The target was a bacterial ASCH domain-containing protein.

Target sequence: MKQATSPSVWWFEKNKEELPKVGDIAIVTDWNGNPKAIIRTTKVEIVKYKDITPEYAQLEGEGNKTLEYWKKVHWDYYTEEMNKFGEKPNEEMKIVCEYFETIW

Starting nanobody, numbered sequentially along the chain like the target: QVQLQESGGGLVQPGGSLRLSCAASGSDFILLSNGWYRQPPGKQREWVATIKSSGSTKYADSVKGRFAISRDNAKNTVYLQMNDLKPEDTAVYYCNARDLYGPSWGQGTQVTVSS

A model of the two together, with the target as the first chain:
């Protein structure tokens, strides 16, 4: 089960948004607006891309839950996202490790 | 995987209005938020507005009071109502949909504001 998400600090800066805070509530819906989950942020850590750990990759729970998989998919994700704005990722970029629990 | 399609762009005179639509299709999408972005000629893509699944909205300063983002859940469609359009609003407008895995983007619709 996915228990964290890893947006870049860059994304929040581009969207002029405050970083997530512990206690934040988000409603996750299907495209028709039917609620599918309510999540609560339990921890927020800022970690450089190069410093992401195997333990974090396992906890985030994507794919085979390995660090190798995490790095491949997230590098591709940040590359695609940032290229739309004329920018490129790098190993020193800051990642928001946003931990959450499903409360509904 | 969700597919997004923008529509409603066109040529409009300064002071005019347009409503952009972003229709979603696909399956198994878990939504956190939708957004509108724009890329003016010769410039990088910039953020315009966001609507969270809760209904909460936020706008770039340059469009506050003139643009309104909204969502029609029954139609799987996000809208951007653009009023009091100015030449500087000329751009290709892109919508996105964000879930826990990241954003999906549409192909864009051209908005041109000229006299």
């Amino acid at each position: 089960m996915k228990q964290a998400t890893s947006p870049s600090v860059w994304w929040f800066e581009k969207n002029k948004e405050e970083l997530p805070k512990v206690g934040d509530i988000a409603i996750v819906t299907d495209w028709n607006g039917n609620p599918k989950a309510i999540i609560r942020t339990t921890k927020v850590e800022i970690v450089k891309y190069k410093d992401i750990t195997p333990e974090y990759a396992q906890l985030e729970g994507e794919g085979n839950k390995t660090l190798e998989y995490w790095k491949k998919v997230h590098w591709d994700y940040y590359t695609e996202e940032m290229n739309k704005f004329g920018e490129k990722p790098n190993e020193e970029m800051k990642i928001v490790c946003e931990y959450f629990e499903t409360i509904w | 995987q969700v597919q997004l399609q923008e529509s409603g762009g066109g040529l409009v005179q300064p002071g005019g209005s347009l409503r952009l639509s972003c229709a979603a299709s696909g399956s198994d999408f878990i939504l956190l938020s939708n957004g509108w972005y724009r890329q003016p000629p010769g410039k990088q893509r910039e953020w315009v507005a966001t609507i969270k699944s809760s209904g909460s909205t936020k706008y770039a300063d340059s469009v506050k009071g003139r643009f309104a983002i909204s969502r029609d859940n029954a139609k799987n469609t996000v809208y951007l109502q653009m009023n009091d359009l100015k030449p500087e609003d000329t751009a290709v407008y892109y919508c996105n949909a964000r879930d826990l895995y990241g954003p999906s983007w549409g192909q864009g619709t051209q908005v041109t504001v000229s006299s």

All structures and binding outcomes described here were computed, and none was measured.

Here is what I30V/L100I did to the starting binder: it left predicted affinity about the same. In CDR1, V30 lay against target V28 as isoleucine had. In CDR3, I100 kept the leucine's packing on target K2 and F100 and its backbone hydrogen bond to T5. Both swaps conserved a hydrophobic side chain, and the start remained the running best.

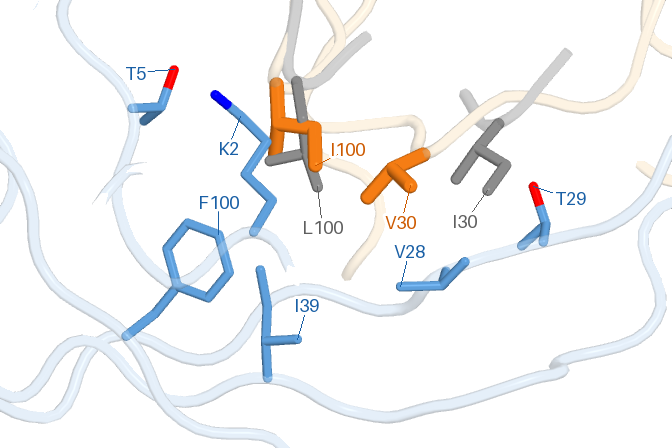
L100I and I30V near target K2, T5, V28 and F100, with old side chains gray, new ones orange and target residues blue. These views use one predicted model apiece and draw its polar contacts as dashes; the text goes by what most predictions agree on, which may be fewer bonds.

The short version for L100D was worse predicted binding. The model could not place this variant with confidence, so its contacts are unknown. A charged carboxylate was presumably a poor substitute for leucine beside the ring of target F100, and the swap was dropped.

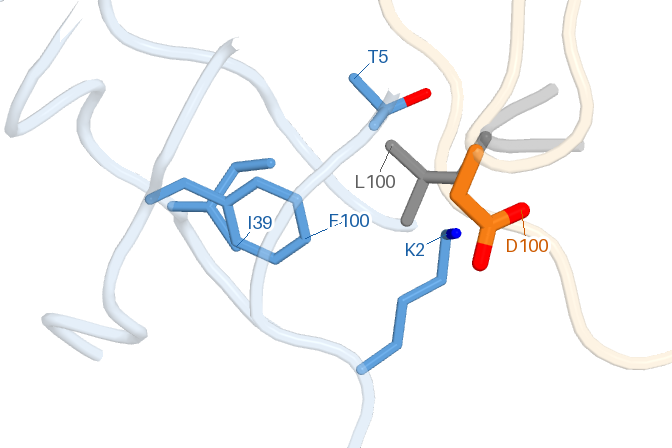
L100D with target K2, T5, I39 and F100.

What I30V/Y101D produced was essentially unaltered predicted binding. Binder V30 again touched target V28, while D101 in CDR3 traded the tyrosine's packing on target K2 and E62 for a salt bridge to K2. The exchange may have been roughly even, and neither swap was kept.

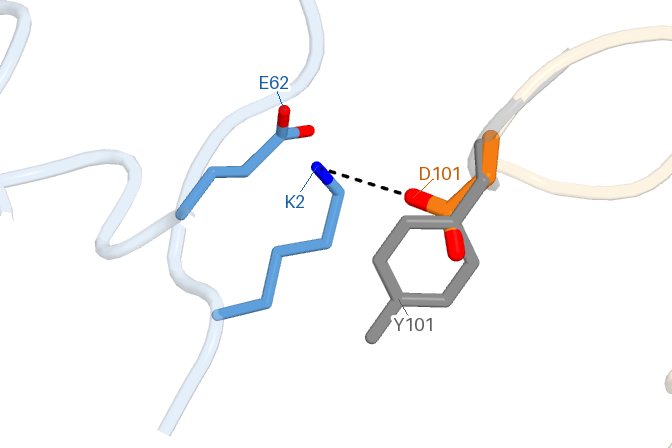
Y101D with target K2 and E62.

N96L/G102I kept the modelled affinity about where it was. These CDR3 positions had only grazed target W11 and Y77, respectively, and the new hydrophobic side chains packed against those rings. The added contact brought no evident benefit, so the start was retained.

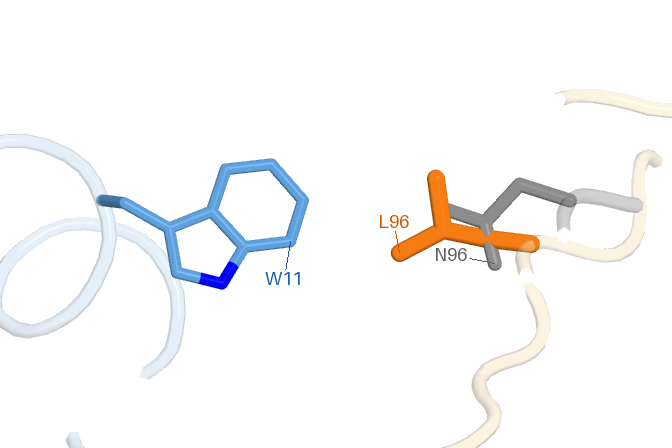
N96L beside target W11.

For F29K/L31K/N34L, the predicted result was worse binding, with no reliable pose. All three CDR1 residues had rested against target W31, and binder L31 had also formed a backbone hydrogen bond with target T29. Two lysines may have suited this hydrophobic contact poorly, but no single swap could be blamed, and all were discarded.

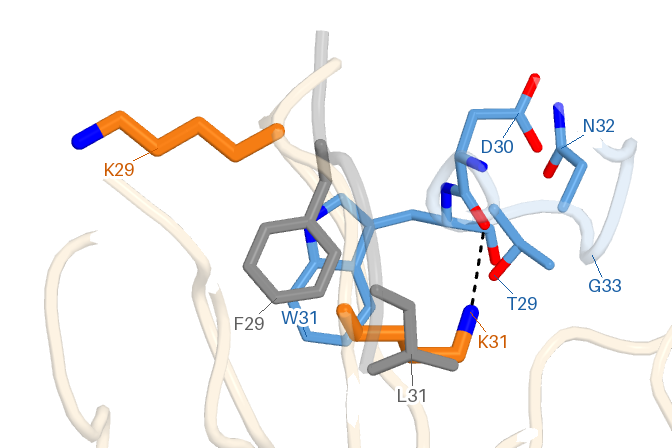
L31K and F29K near target T29, D30 and W31.

L31I/S56T produced much the same predicted binding and was not adopted. Binder I31 preserved the backbone bond to target T29 and the packing on W31, as might be expected of a leucine isomer. Position 56 in CDR2 had no lasting contact as either serine or threonine.

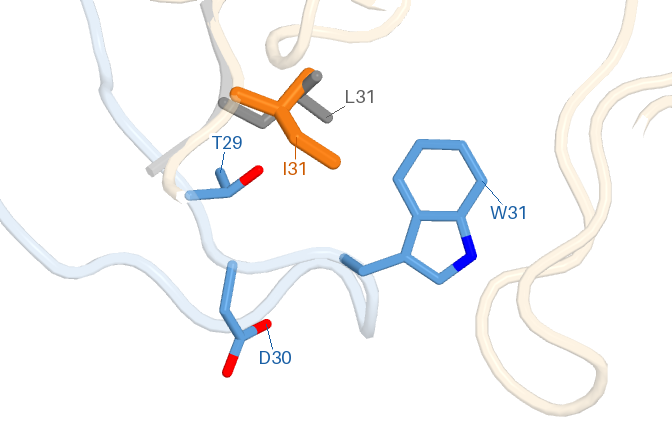
L31I with target T29, D30 and W31.

Here is what L32F/L100I/Y101D did: it raised predicted affinity, and the variant became the running best. In CDR1, L32 had only brushed target A26 and V28, whereas F32 packed on A26 and F100. Binder I100 added a backbone hydrogen bond to target K2, and D101 formed a salt bridge with K2, although it lay near the like charge of E62.

The pose also shifted: binder L4, A24 and F29 left target W31, and binder D28 gained a salt bridge to target K36. Since the two CDR3 swaps had each appeared in neutral variants, the larger ring at position 32 was a plausible contributor, though it was not tested alone.

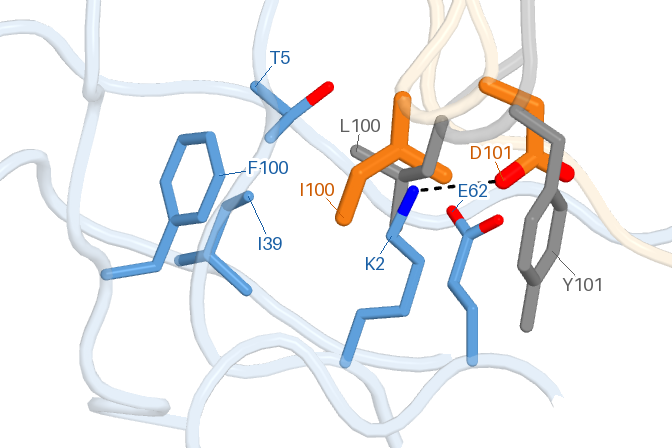
L100I and Y101D with target K2, T5, E62 and F100.

The short version for S33G/D101N was weaker predicted binding than the new running best, which therefore stood. Glycine removed the CDR1 serine's hydrogen bonds to target N15 and E17, and N101 reduced the salt bridge with target K2 to a hydrogen bond. Either loss could have mattered.

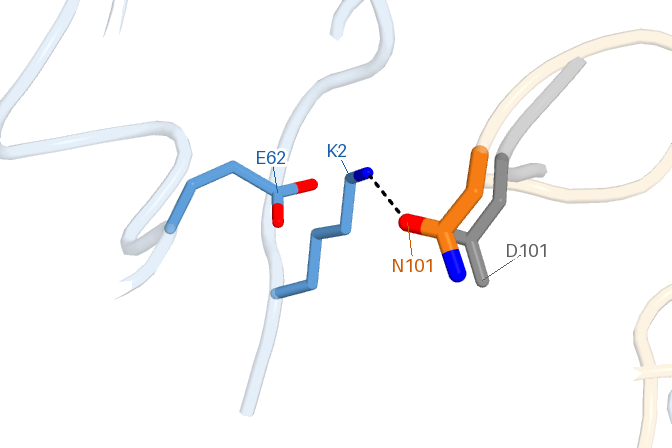
D101N with target K2 and E62.

What G102R produced was little change in predicted binding, and it was set aside. The arginine lay against target Y77, which glycine had scarcely reached, but binder Y37 and T50 lost contacts with target N15. As with isoleucine earlier, filling this position offered no net gain.

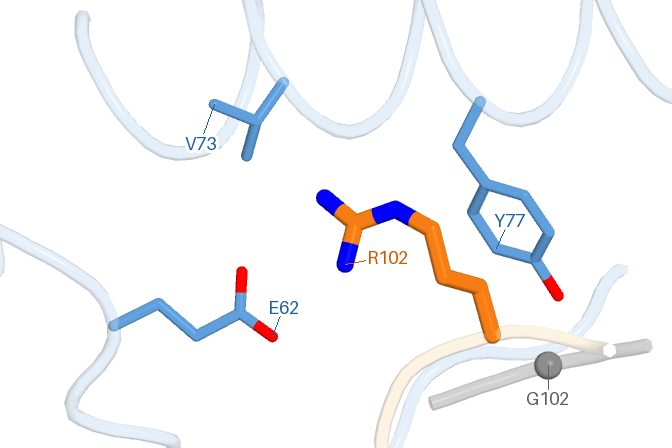
G102R with target E62, V73 and Y77.

I30V/F32L lowered the modelled affinity and was rejected. Binder V30 still packed on target V28, touching A26 in place of I39, but L32 lost target F100 and hardly reached A26. Because I30V had been tolerated before, losing the aromatic ring was the likelier cause.

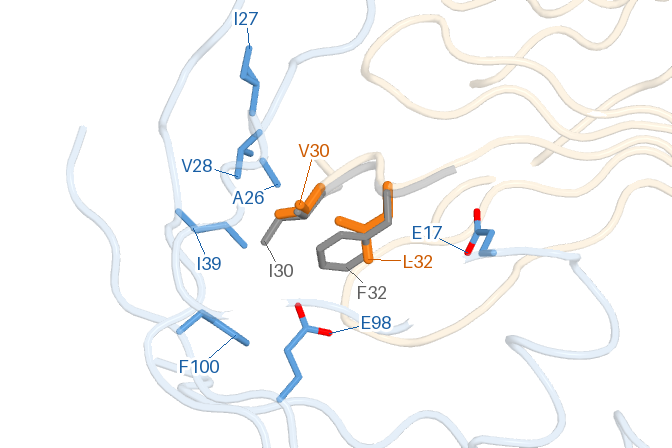
I30V and F32L with target A26, V28, I39 and F100.

For I30V/P103L, the prediction was far better binding, and both swaps entered the running best. Binder V30 retained the isoleucine's contacts with target V28 and I39. In CDR3, L103 packed on target W11, Y77 and E81 as proline had, and added a backbone hydrogen bond to Y77. Leucine offers a backbone NH that proline lacks, as well as a flexible hydrophobic side chain suited to aromatic neighbours. The earlier I30V variants pointed to P103L as the main contributor, without isolating it.

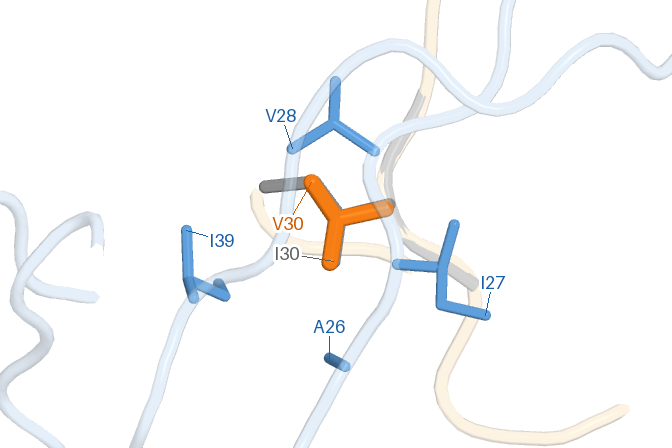
I30V with target A26, I27, V28 and I39.

S27Y produced essentially the same predicted binding and was not kept. The CDR1 serine had just skimmed target W31, and tyrosine found no stable partner. Salt bridges appeared from binder K52 and K58 to target E18, with no apparent benefit.

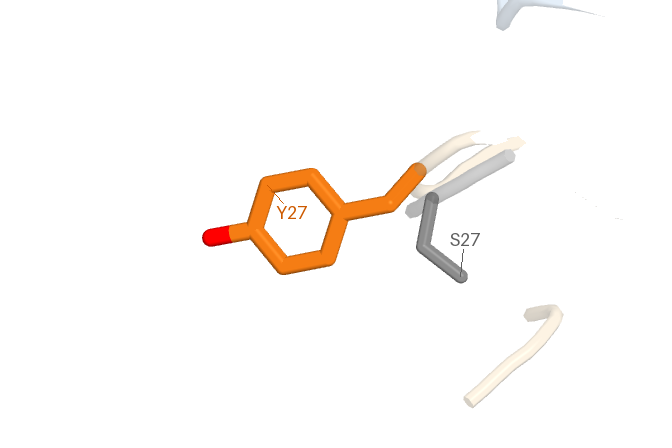
S27Y, with no target residue close enough to be drawn.

Here is what I100G did to the binder: it sharply lowered predicted affinity. The backbone hydrogen bond to target T5 survived, but the packing on target F100 vanished, and binder F32 also lost that ring. Together with the aspartate variant, this suggested that position 100 needed a hydrophobic side chain as well as its backbone bond. Isoleucine stayed.

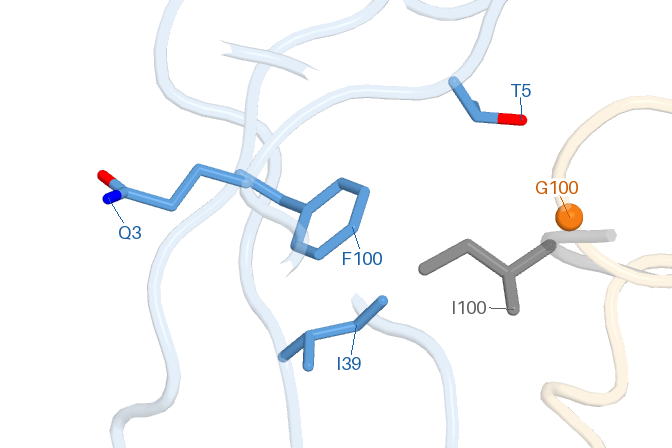
I100G with target Q3, T5, I39 and F100.

The short version for D28Y/L31F/G35H was much worse predicted binding, and none of these CDR1 swaps was retained. Binder Y28 still touched target D30 and K36 but could not form the salt bridge. Binder F31, like the leucine, made only marginal contact, while H35 packed on and hydrogen-bonded to target N15, which glycine had barely met. Binder F32 lost target F100, so the three larger side chains may have displaced the loop.

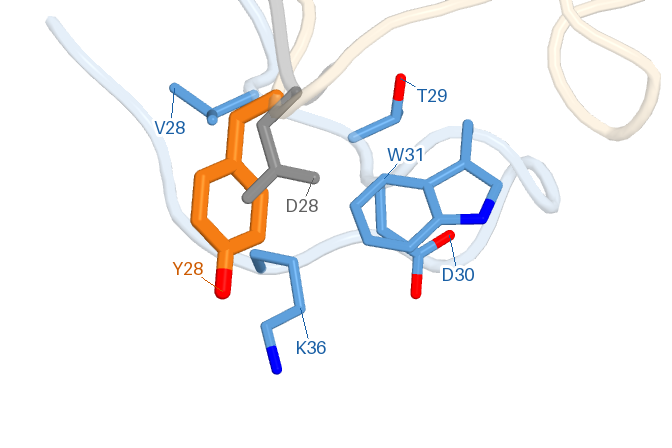
D28Y with target T29, D30, W31 and K36.

What S53N produced was tighter predicted binding, and it was carried into the running best. The CDR2 serine had no persistent contact in this pose, and asparagine only just reached target I25 and A26. Nearby, binder K52 gained a salt bridge to target E17, while binder D28 lost its packing on target K36. The benefit may have been indirect, as the asparagine's own contacts did not explain it.

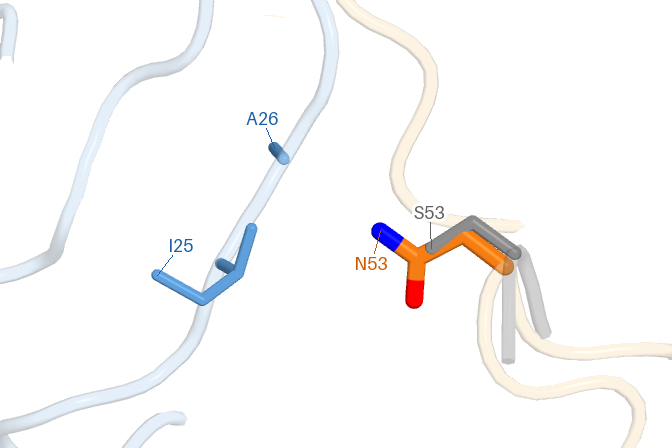
S53N with target I25 and A26.

N96Q left the expected affinity about level, so asparagine was retained. Glutamine packed on target W11 just as the shorter amide now did, and its extra length found no new partner.

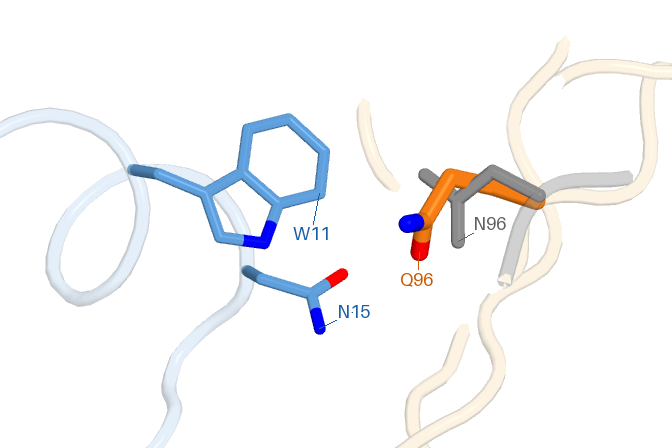
N96Q with target W11 and N15.

For F32Y/D99P, the outcome was far weaker predicted binding, and both swaps were discarded. Binder Y32 kept target A26 but lost F100, while P99 in CDR3 gave up the aspartate's faint contact with target T5. A hydroxyl may have fitted poorly in the hydrophobic patch, or proline may have distorted CDR3; this variant could not separate the two.

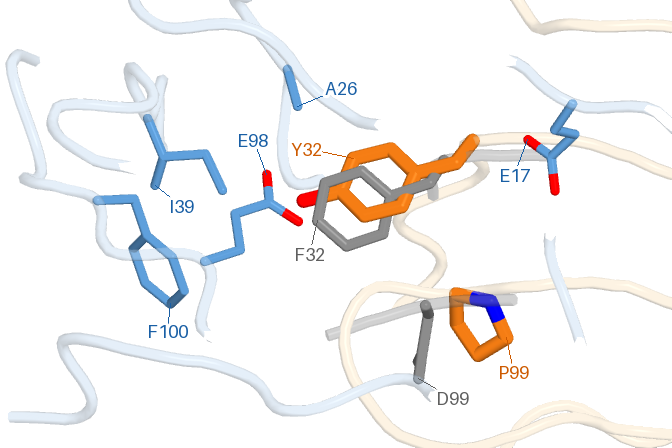
F32Y and D99P with target E17, A26, I39 and F100.

S33P produced much weaker predicted binding and was rejected. Proline touched target E17 but could not replace the serine's hydrogen bond to it. Binder D28, V30 and F32 also lost contacts with target D30, I39 and A26, respectively, suggesting that the rigid ring disturbed CDR1. Both replacements tried here, glycine and proline, removed the hydroxyl and appeared in poorer variants.

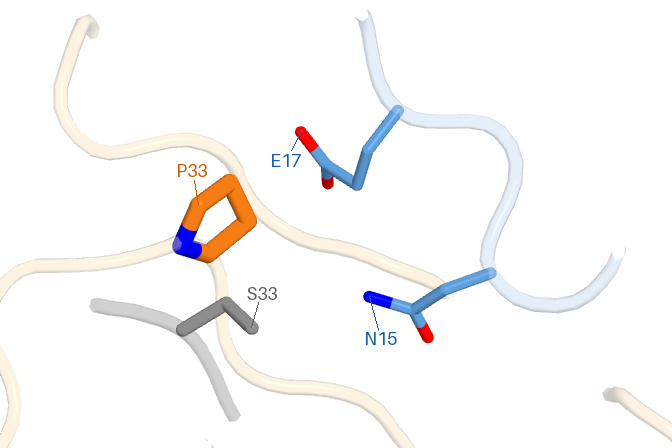
S33P with target N15 and E17.

Here is what S27E/N96T/D101N did: it kept predicted affinity roughly unchanged, and the running best stood. Binder E27 remained at the fringe of target W31, T96 largely withdrew from target W11, and N101 lost the salt bridge to target K2. That bridge thus appeared dispensable, which made S33G the likelier cause of the earlier decline with S33G/D101N.

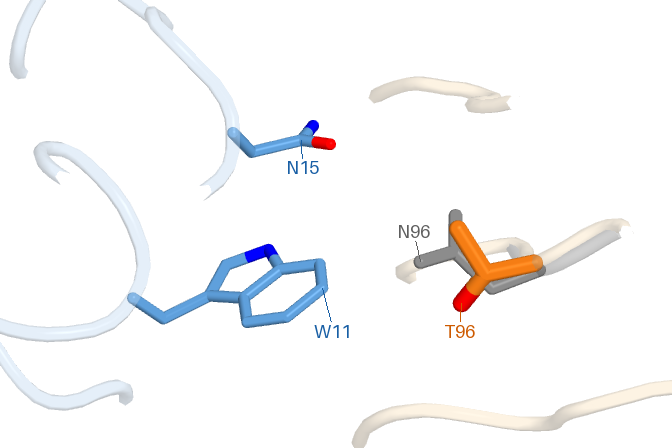
N96T with target W11 and N15.

The best design overall carried I30V/L32F/S53N/L100I/Y101D/P103L. It was predicted to bind far better than the start, and its interface was modelled with confidence.

Final sequence: QVQLQESGGGLVQPGGSLRLSCAASGSDFVLFSNGWYRQPPGKQREWVATIKNSGSTKYADSVKGRFAISRDNAKNTVYLQMNDLKPEDTAVYYCNARDIDGLSWGQGTQVTVSS

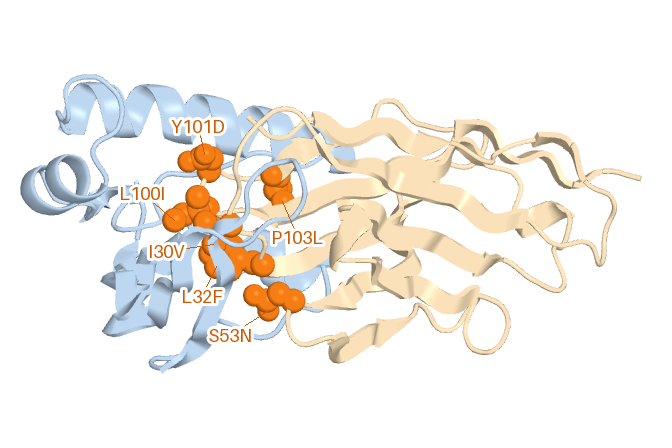
The final complex, with the target pale blue, the binder pale orange and side chains that differ from the start as orange spheres.

The predictions favored a binder that covered two hydrophobic areas of this target. On the strands, target A26, V28, I39 and F100 were best met by phenylalanine at binder position 32 and branched hydrophobic residues at 30 and 100. On the helices, target W11, Y77 and E81 suited leucine at binder position 103, with its backbone bond to Y77, while framework Y37, R45 and W105 covered target F85.

Polar contacts complemented these areas. The favored design kept serine at 33 for target E17, which also paired with binder K52 and R98, and it held target N15 through binder Y37 and T50. Asparagine was preferred to serine at 53 for unclear reasons, whereas binder positions 27, 96, 101 and 102 tolerated the alternatives tried. The predictions argued against glycine or aspartate at 100 and proline at 33. Less directly, because other swaps accompanied them, they also disfavored glycine at 33, leucine or tyrosine at 32, proline at 99, and several charged or bulky swaps made together in CDR1.